Designing a minibinder against an Mrr-like N-terminal domain

A phenylalanine on a strand of the target provides the only aromatic side chain of the binding site. It follows a loop containing two prolines and an isoleucine, and a helix rich in glutamate lies nearby. The target is the restriction system protein Mrr-like N-terminal domain-containing protein of a Poribacteria bacterium, possibly represented here by a single domain. Every structure and binding effect described below is predicted by computation rather than measured.

Target sequence: MDNPHKYVGLPFTPLMAQELILELFGGQAAGKEEIAGIVEETHLKRGGNQPRSLQHPITRALTLLKQTGLAENPIPGFWSIRSNKSEDVGKD

The starting binder has 86 residues: SSEEKAKRRIKKRFDMAAYIIDYILKRIDEKKISEKKKKEFKEKLEDISERIKEMKKSGASIEEQREFIKEIRQELLEIHKEVESQ

The predicted pose of the binder on its target:
Amino acid sequence: MDNPHKYVGLPFTPLMAQELILELFGGQAAGKEEIAGIVEETHLKRGGNQPRSLQHPITRALTLLKQTGLAENPIPGFWSIRSNKSEDVGKD
Amino acid sequence: SSEEKAKRRIKKRFDMAAYIIDYILKRIDEKKISEKKKKEFKEKLEDISERIKEMKKSGASIEEQREFIKEIRQELLEIHKEVESQ
């Protein structure tokens, strides 16, 4: 069971979106709308505040993940997310 | 309902797969790829399209459809990568 209190009272931010994208979609490929919907649902299930804007934080998060080599956008609207397994985090 | 939400999400995922297939077909036509390679790529995409049709008719559970979609997404990404490497 997810920690239902992890985001209690917290807004939805690009940093939180990055963490959720990696957690929920690591090693997978998905459409941006799919990512946004599932990330929002998880944020709310963990007690987070209703986002004022969903698309802006998701777009910012995906862009930042791409810039750091953790995501790719090979086809418009469709994203491939790096695995968050320990073998991918072998650098200190 | 939770079941209706899951069905709508699955439908959108199939729509996305169809979009991806059309996108790759466009890229194949835009690149200078040998006719032999074009045929090979198009046959792979045609196979995936037929498998999608069969899955939609199959009466498969939502979970079975989710696993199928994950599989074809990886196949489509690999085909796209090969097309772009030409």

From the binder's first helix, Lys5, Arg9, Lys12 and Arg13 form salt bridges with target glutamates, while Met16, Tyr19, Ile20 and Tyr23 cover target Ile75, Pro76 and Phe78. Its third helix contributes Arg73, Leu77 and His80. Each round changes the best design so far, called the template, and is compared with it. All changes are made in the binder.

(1) For the R9V/L77Y variant, we would expect binding to be far weaker than the template's. Binder Arg9 pairs with target Glu41, and binder Leu77 rests on target Pro74 and Phe78. Valine removes a charge and tyrosine adds bulk, but the variant has no reliable modelled placement, so neither can be singled out.

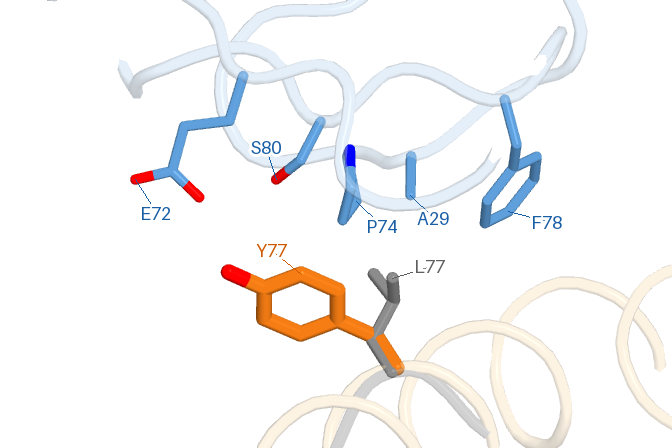
L77Y overlaid on the template's pose near target Glu72, Pro74 and Phe78, with the old side chain gray, the new one orange and target residues blue. Throughout, dashed lines are the polar contacts of just the one model drawn; only those that persist from model to model count as bonds in the text.

(2) I20V/Q74N/L77Y is predicted to be strongly unfavorable for binding. Binder Ile20 lies against target Ile75 and Phe78, and binder Gln74 grazes target Gly27 and Ala29. Both are shortened while position 77 grows. Valine may cover the hydrophobic patch less well, although no dependable complex emerges to show this.

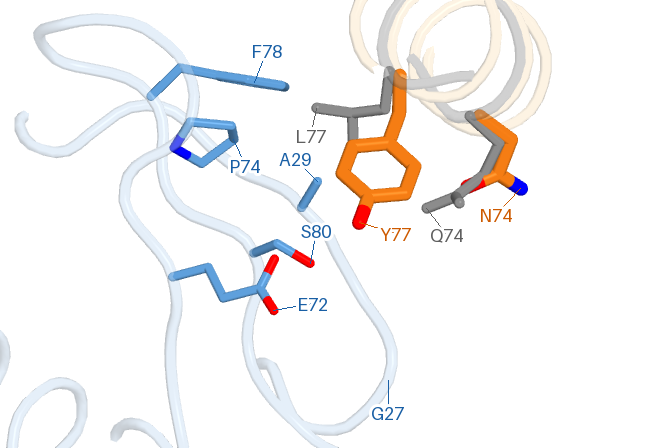
L77Y and Q74N overlaid on the template's pose, with target Gly27, Ala29, Pro74 and Phe78.

(3) Scoring R73K/L77N suggests much poorer binding to the target. Binder Arg73 hydrogen-bonds to the backbone of target Ala29, pairs with Glu34 and leans on Phe78. Lysine keeps the charge with fewer hydrogen-bonding options, and Asn77 brings a polar amide to a nonpolar contact. Either might matter, but the new arrangement is unresolved.

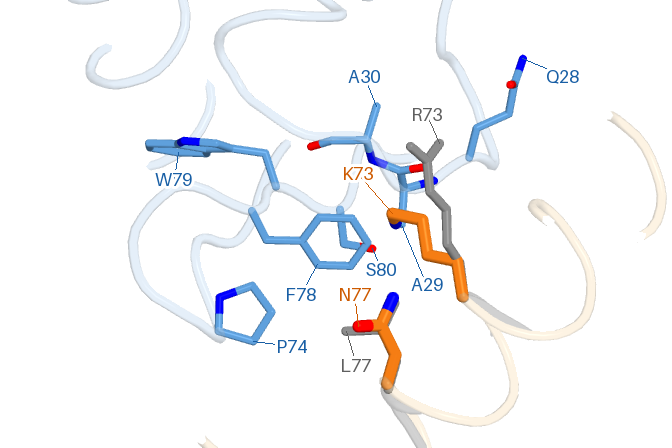
R73K and L77N overlaid on the template's pose, with target Ala29, Pro74 and Phe78.

(4) With K12Q/I20M/L77Y, we would expect much weaker binding than the template's. Binder Gln12 only brushes target Glu33 and Glu34, giving up lysine's salt bridge to Glu33. Met20 keeps isoleucine's partners, and Tyr77 keeps leucine's while adding a hydrogen bond to target Glu72. Binder Arg9 gains a backbone bond to target Gly37, but the links from binder Lys5 to target Glu41 and binder Arg73 to target Ala29 disappear. The polar losses plausibly outweigh the gains.

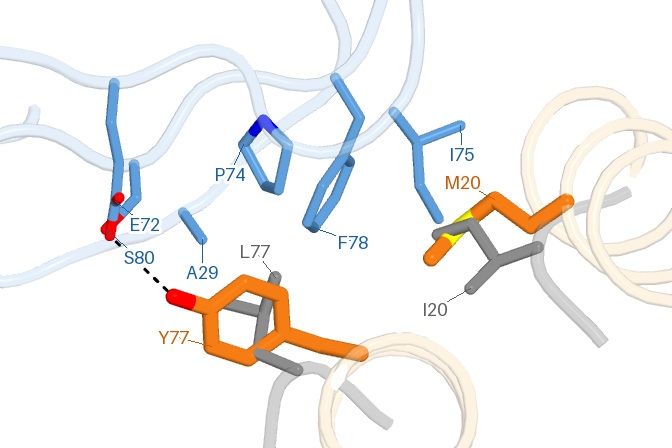
L77Y and I20M beside target Glu72, Pro74, Ile75 and Phe78.

(5) I24F/L77E is computed to be highly unfavorable for binding. Binder Ile24 has no persistent target contact, whereas Glu77 puts a negative charge where leucine meets target Pro74 and Phe78, close to Glu72. That seems a poor chemical match, but without a trustworthy placement an effect of the larger Phe24 cannot be excluded.

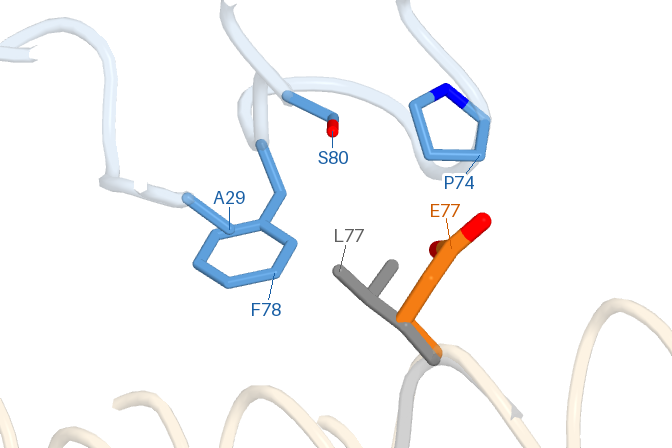
L77E overlaid on the template's pose, with target Ala29, Pro74, Phe78 and Ser80.

(6) Scoring K12R/I24M suggests far poorer binding. Arginine could in principle preserve binder Lys12's salt bridge to target Glu33, and Met24 replaces a residue with no lasting hold on the target. The variant finds no well-defined position, and the template's contacts do not explain why.

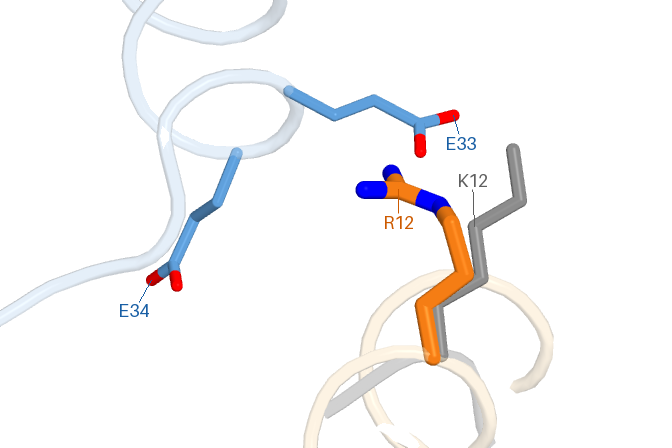
K12R overlaid on the template's pose, with target Glu33 and Glu34.

(7) For Y19R/H80M, we would expect weaker binding than the template's. Binder Tyr19 covers target Ile75 and hydrogen-bonds to the Pro76 backbone, while Arg19 holds neither. Binder Met80 retains histidine's contact with target Ile75 but loses Pro74. Although binder Ile24 now reaches target Ile75, binder Lys12 loses its salt bridge. Thinner coverage of the loop may contribute to the decline.

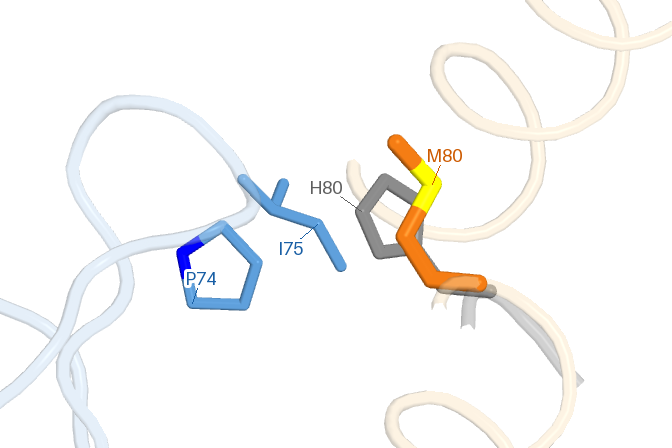
H80M beside target Pro74 and Ile75.

(8) R9S/R13V/L77S is predicted to be very unfavorable for binding. It removes the binder's arginine salt bridges to target Glu41 and Glu34, and leaves a small hydroxyl side chain where leucine covers target Pro74 and Phe78. Losing charge pairing and packing together could account for this, though no convincing complex is obtained.

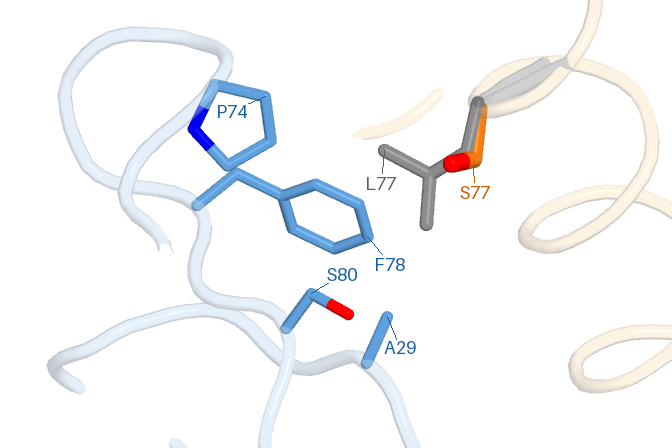
L77S overlaid on the template's pose, with target Ala29, Pro74, Phe78 and Ser80.

(9) Scoring R9K/R13K suggests much poorer binding. Both binder positions keep the charge with which they pair with target Glu41 and Glu34, yet the variant cannot be placed with confidence. Positive charge alone is apparently insufficient in this template, and side-chain shape or reach may matter.

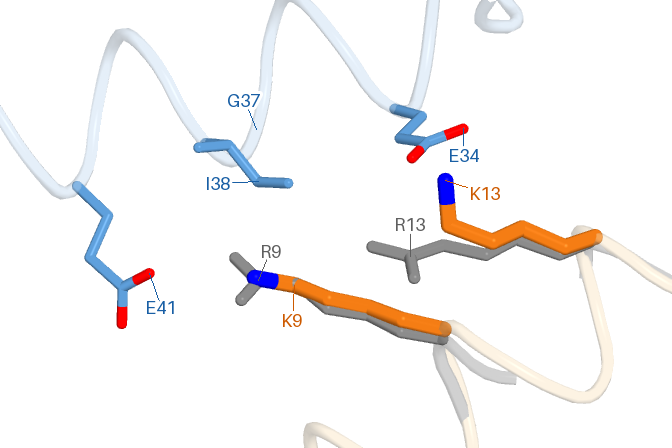
R13K and R9K overlaid on the template's pose, with target Glu34, Gly37, Ile38 and Glu41.

(10) For R73N/Q74N/L77Y, we would expect stronger binding than the template's. Binder Asn73 keeps arginine's contacts with the target Ala29 backbone and Phe78, adds packing on Ala29, and replaces the Glu34 salt bridge with a hydrogen bond. Binder Asn74 also bonds to the Ala29 backbone. Binder Tyr77 spreads across target Ala29, Glu72, Pro74, Phe78 and Ser80, hydrogen-bonding to Glu72. On the binder's first helix, Arg9 now pairs with target Glu40, Arg13 switches to target Glu33, and Met16 reaches target Gly77, while Lys5 and Lys12 lose their salt bridges. Since Tyr77 also appears in the poorly rated rounds 1, 2 and 4, its value seems to depend on context, perhaps on room left by the shorter Asn73. This variant becomes the template.

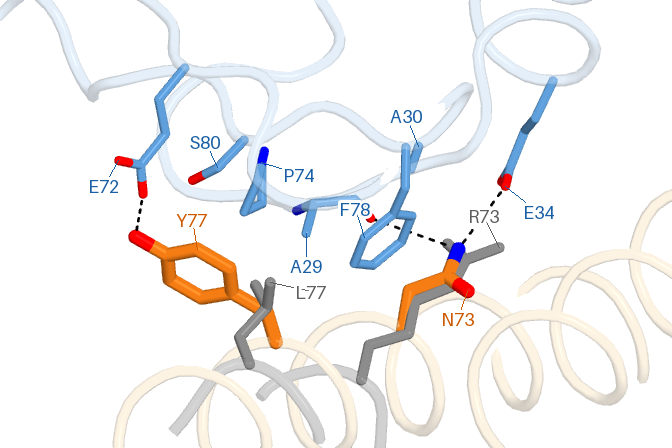
R73N and L77Y among target Ala29, Glu34, Glu72, Pro74, Phe78 and Ser80.

(11) R9Y/Y23R is predicted to be strongly unfavorable for binding. Binder Tyr9 merely skims target Gly37, sacrificing arginine's bridge to Glu40, while Arg23 keeps tyrosine's contacts with target Ile75 and Pro76. Binder Arg13 moves back from target Glu33 to Glu34, and binder Lys12 and Met16 lose their packing on target Glu33 and Gly77, respectively. The new ring may sit badly against the target helix, though Arg23 could share responsibility.

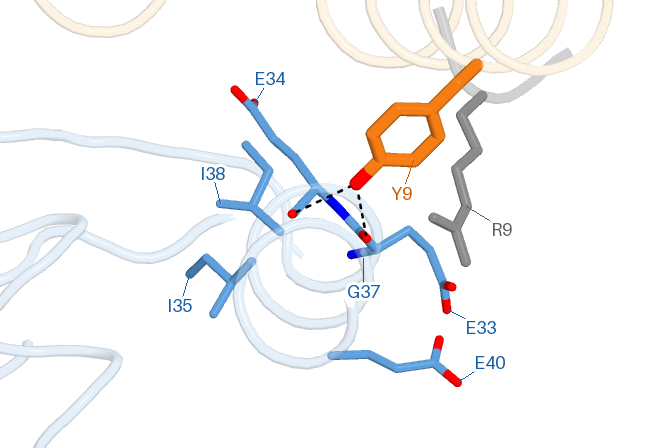
R9Y beside target Glu33, Glu34, Gly37 and Glu40.

(12) Scoring R9F/M16S/I69A suggests far poorer binding. Binder Phe9 exchanges the bridge to target Glu40 for packing on Gly37. Ser16 loses methionine's hold on target Gly77 and Phe78, and Ala69 loses isoleucine's marginal contact with target Glu34. Binder Lys12 and Arg13 both leave target Glu33, the arginine pairing with Glu34 instead, while binder Ile20 gains packing on target Ile75. Uncovering part of the phenylalanine is a plausible cost, but is not tested alone.

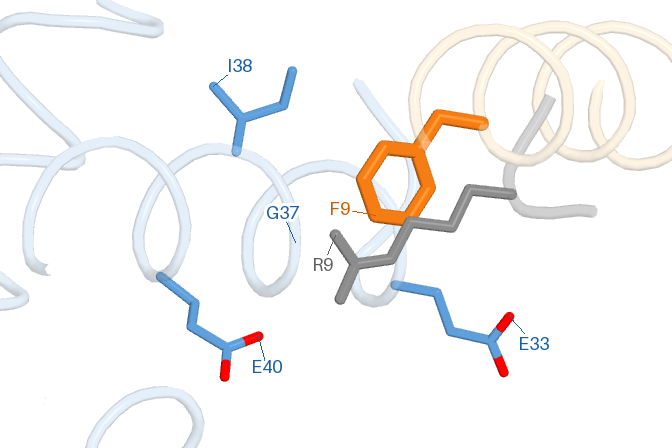
R9F beside target Glu33, Gly37, Ile38 and Glu40.

(13) For R9V/R13A, we would expect stronger binding than the template's. The binder gives up its arginine bridges to target Glu40 and Glu33. Val9 instead lies on target Glu34 and Gly37, and Ala13 preserves the packing on Glu34. Glycine leaves a helix surface open to close approach, which may suit compact nonpolar residues, and exposed salt bridges often contribute little. Val9 also occurs in round 1, so the benefit belongs to this pair in this background. Both changes are carried into the new template.

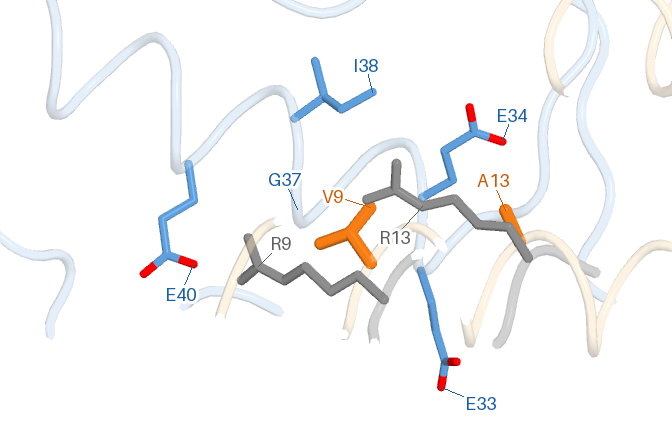
R9V and R13A against target Glu33, Glu34, Gly37 and Glu40.

(14) Y19F/I20L is predicted to be roughly neutral for binding. Binder Tyr19 by now only grazes target Ile75 and Pro76, as does phenylalanine, so its hydroxyl appears dispensable. Leu20 covers target Ile75 and Phe78 as isoleucine does, and binder Met16 adds a contact with target Gly31. The template is retained.

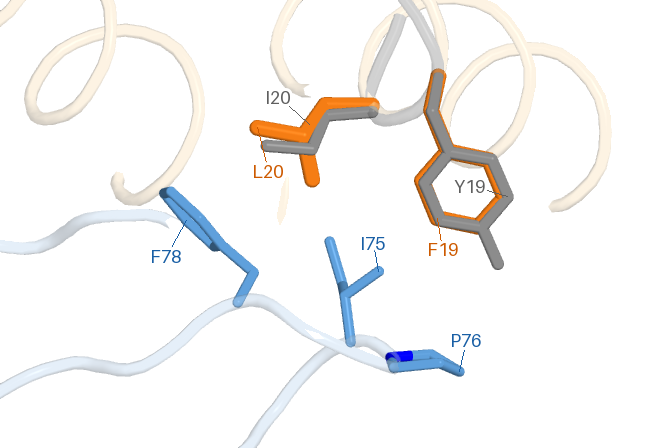
I20L and Y19F beside target Ile75, Pro76 and Phe78.

(15) Scoring K12F/A13I/M16L suggests much poorer binding. In the template, binder Lys12 again forms a salt bridge with target Glu33, and Phe12 keeps only the packing. Ile13 still meets target Glu34, with more bulk. Leu16 loses methionine's contact with target Phe78 and only brushes Gly31 and Gly77. A new bridge from binder Lys5 to target Glu40 apparently cannot compensate. As in round 12, the decline accompanies the loss of methionine's reach.

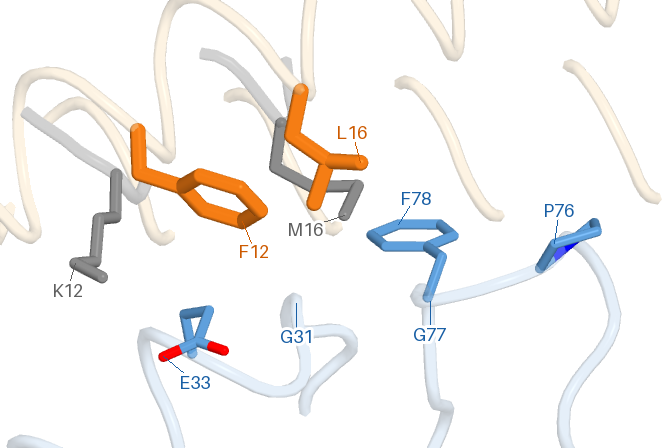
M16L and K12F near target Gly31, Glu33, Gly77 and Phe78.

(16) For V9A/Y23F/R66Y, we would expect far weaker binding than the template's. The changes trim the binder valine lying on target Glu34 and Gly37, remove the hydroxyl from the ring covering target Ile75 and Pro76, and replace the arginine that now pairs with target Glu41. With no reliable complex, their separate costs remain unknown.

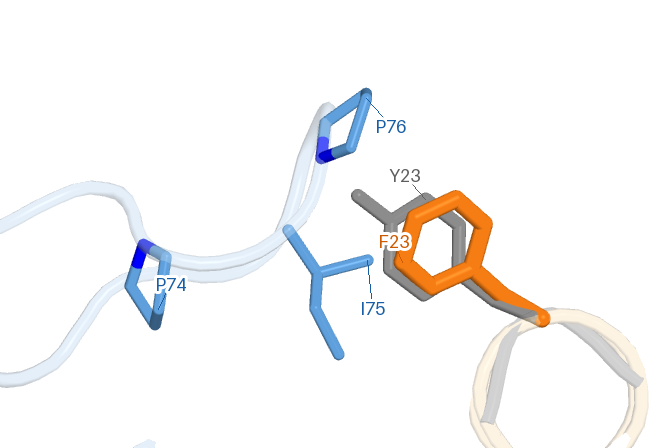
Y23F overlaid on the template's pose, with target Pro74, Ile75 and Pro76.

(17) V9L/Y23N/N73A is computed to be highly unfavorable for binding. Binder Leu9 adds bulk opposite target Gly37, Asn23 removes the ring over target Ile75 and Pro76, and Ala73 lacks the amide suited to hydrogen bonding near target Ala29 and Glu34. Each could be harmful, but the variant's placement is too uncertain to decide.

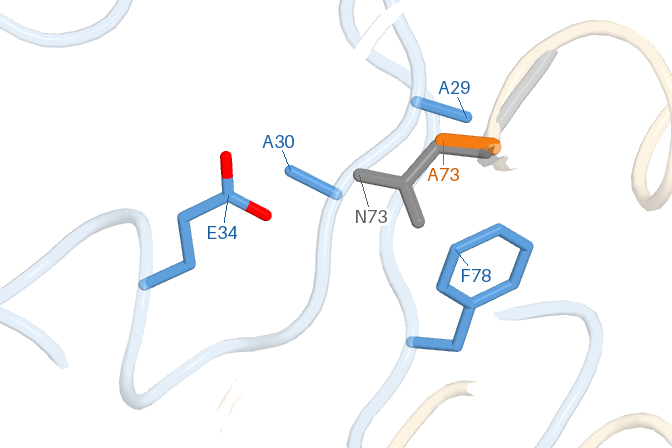
N73A overlaid on the template's pose, with target Ala29, Ala30, Glu34 and Phe78.

The best design overall is that of round 13, carrying R9V/R13A/R73N/Q74N/L77Y. Its interface is modelled with confidence, and it is predicted to bind far better than the starting design.

Final sequence: SSEEKAKRVIKKAFDMAAYIIDYILKRIDEKKISEKKKKEFKEKLEDISERIKEMKKSGASIEEQREFIKEINNELYEIHKEVESQ

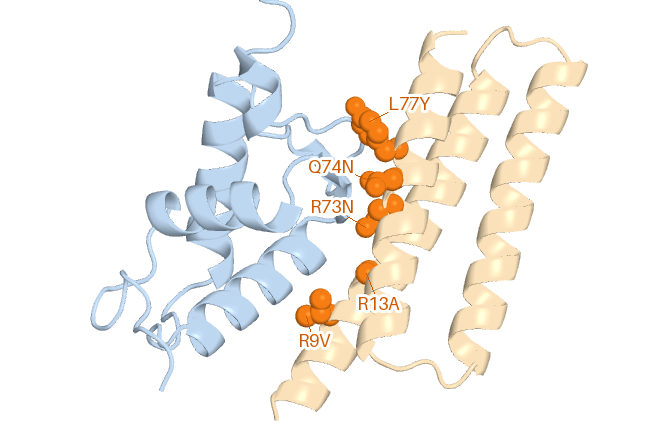
The whole final complex, with the target pale blue, the binder pale orange and side chains that differ from the start shown as orange spheres.

The predictions favor a binder that surrounds target Phe78 and covers the loop from Pro74 to Gly77. On the binder, this means a long, flexible methionine at 16, isoleucine or leucine at 20, tyrosine at 23 and histidine at 80, with either tyrosine or phenylalanine tolerated at 19. Tyrosine at 77, reaching target Glu72, is favored together with short amides at 73 and 74 that bond to the backbone of target Ala29. Against the acidic helix, the preferred design places compact Val9 and Ala13 over target Glu34 and Gly37, and keeps Lys12 and Arg66 to pair with target Glu33 and Glu41.

Because every change is tested in combination, the cautions are provisional. The predictions disfavor variants with aromatic rings at binder position 9, replacements for Lys12 or Met16, small polar or acidic residues at 77, and the loss of the ring at 23. They also give no support to treating lysine and arginine as interchangeable at this site.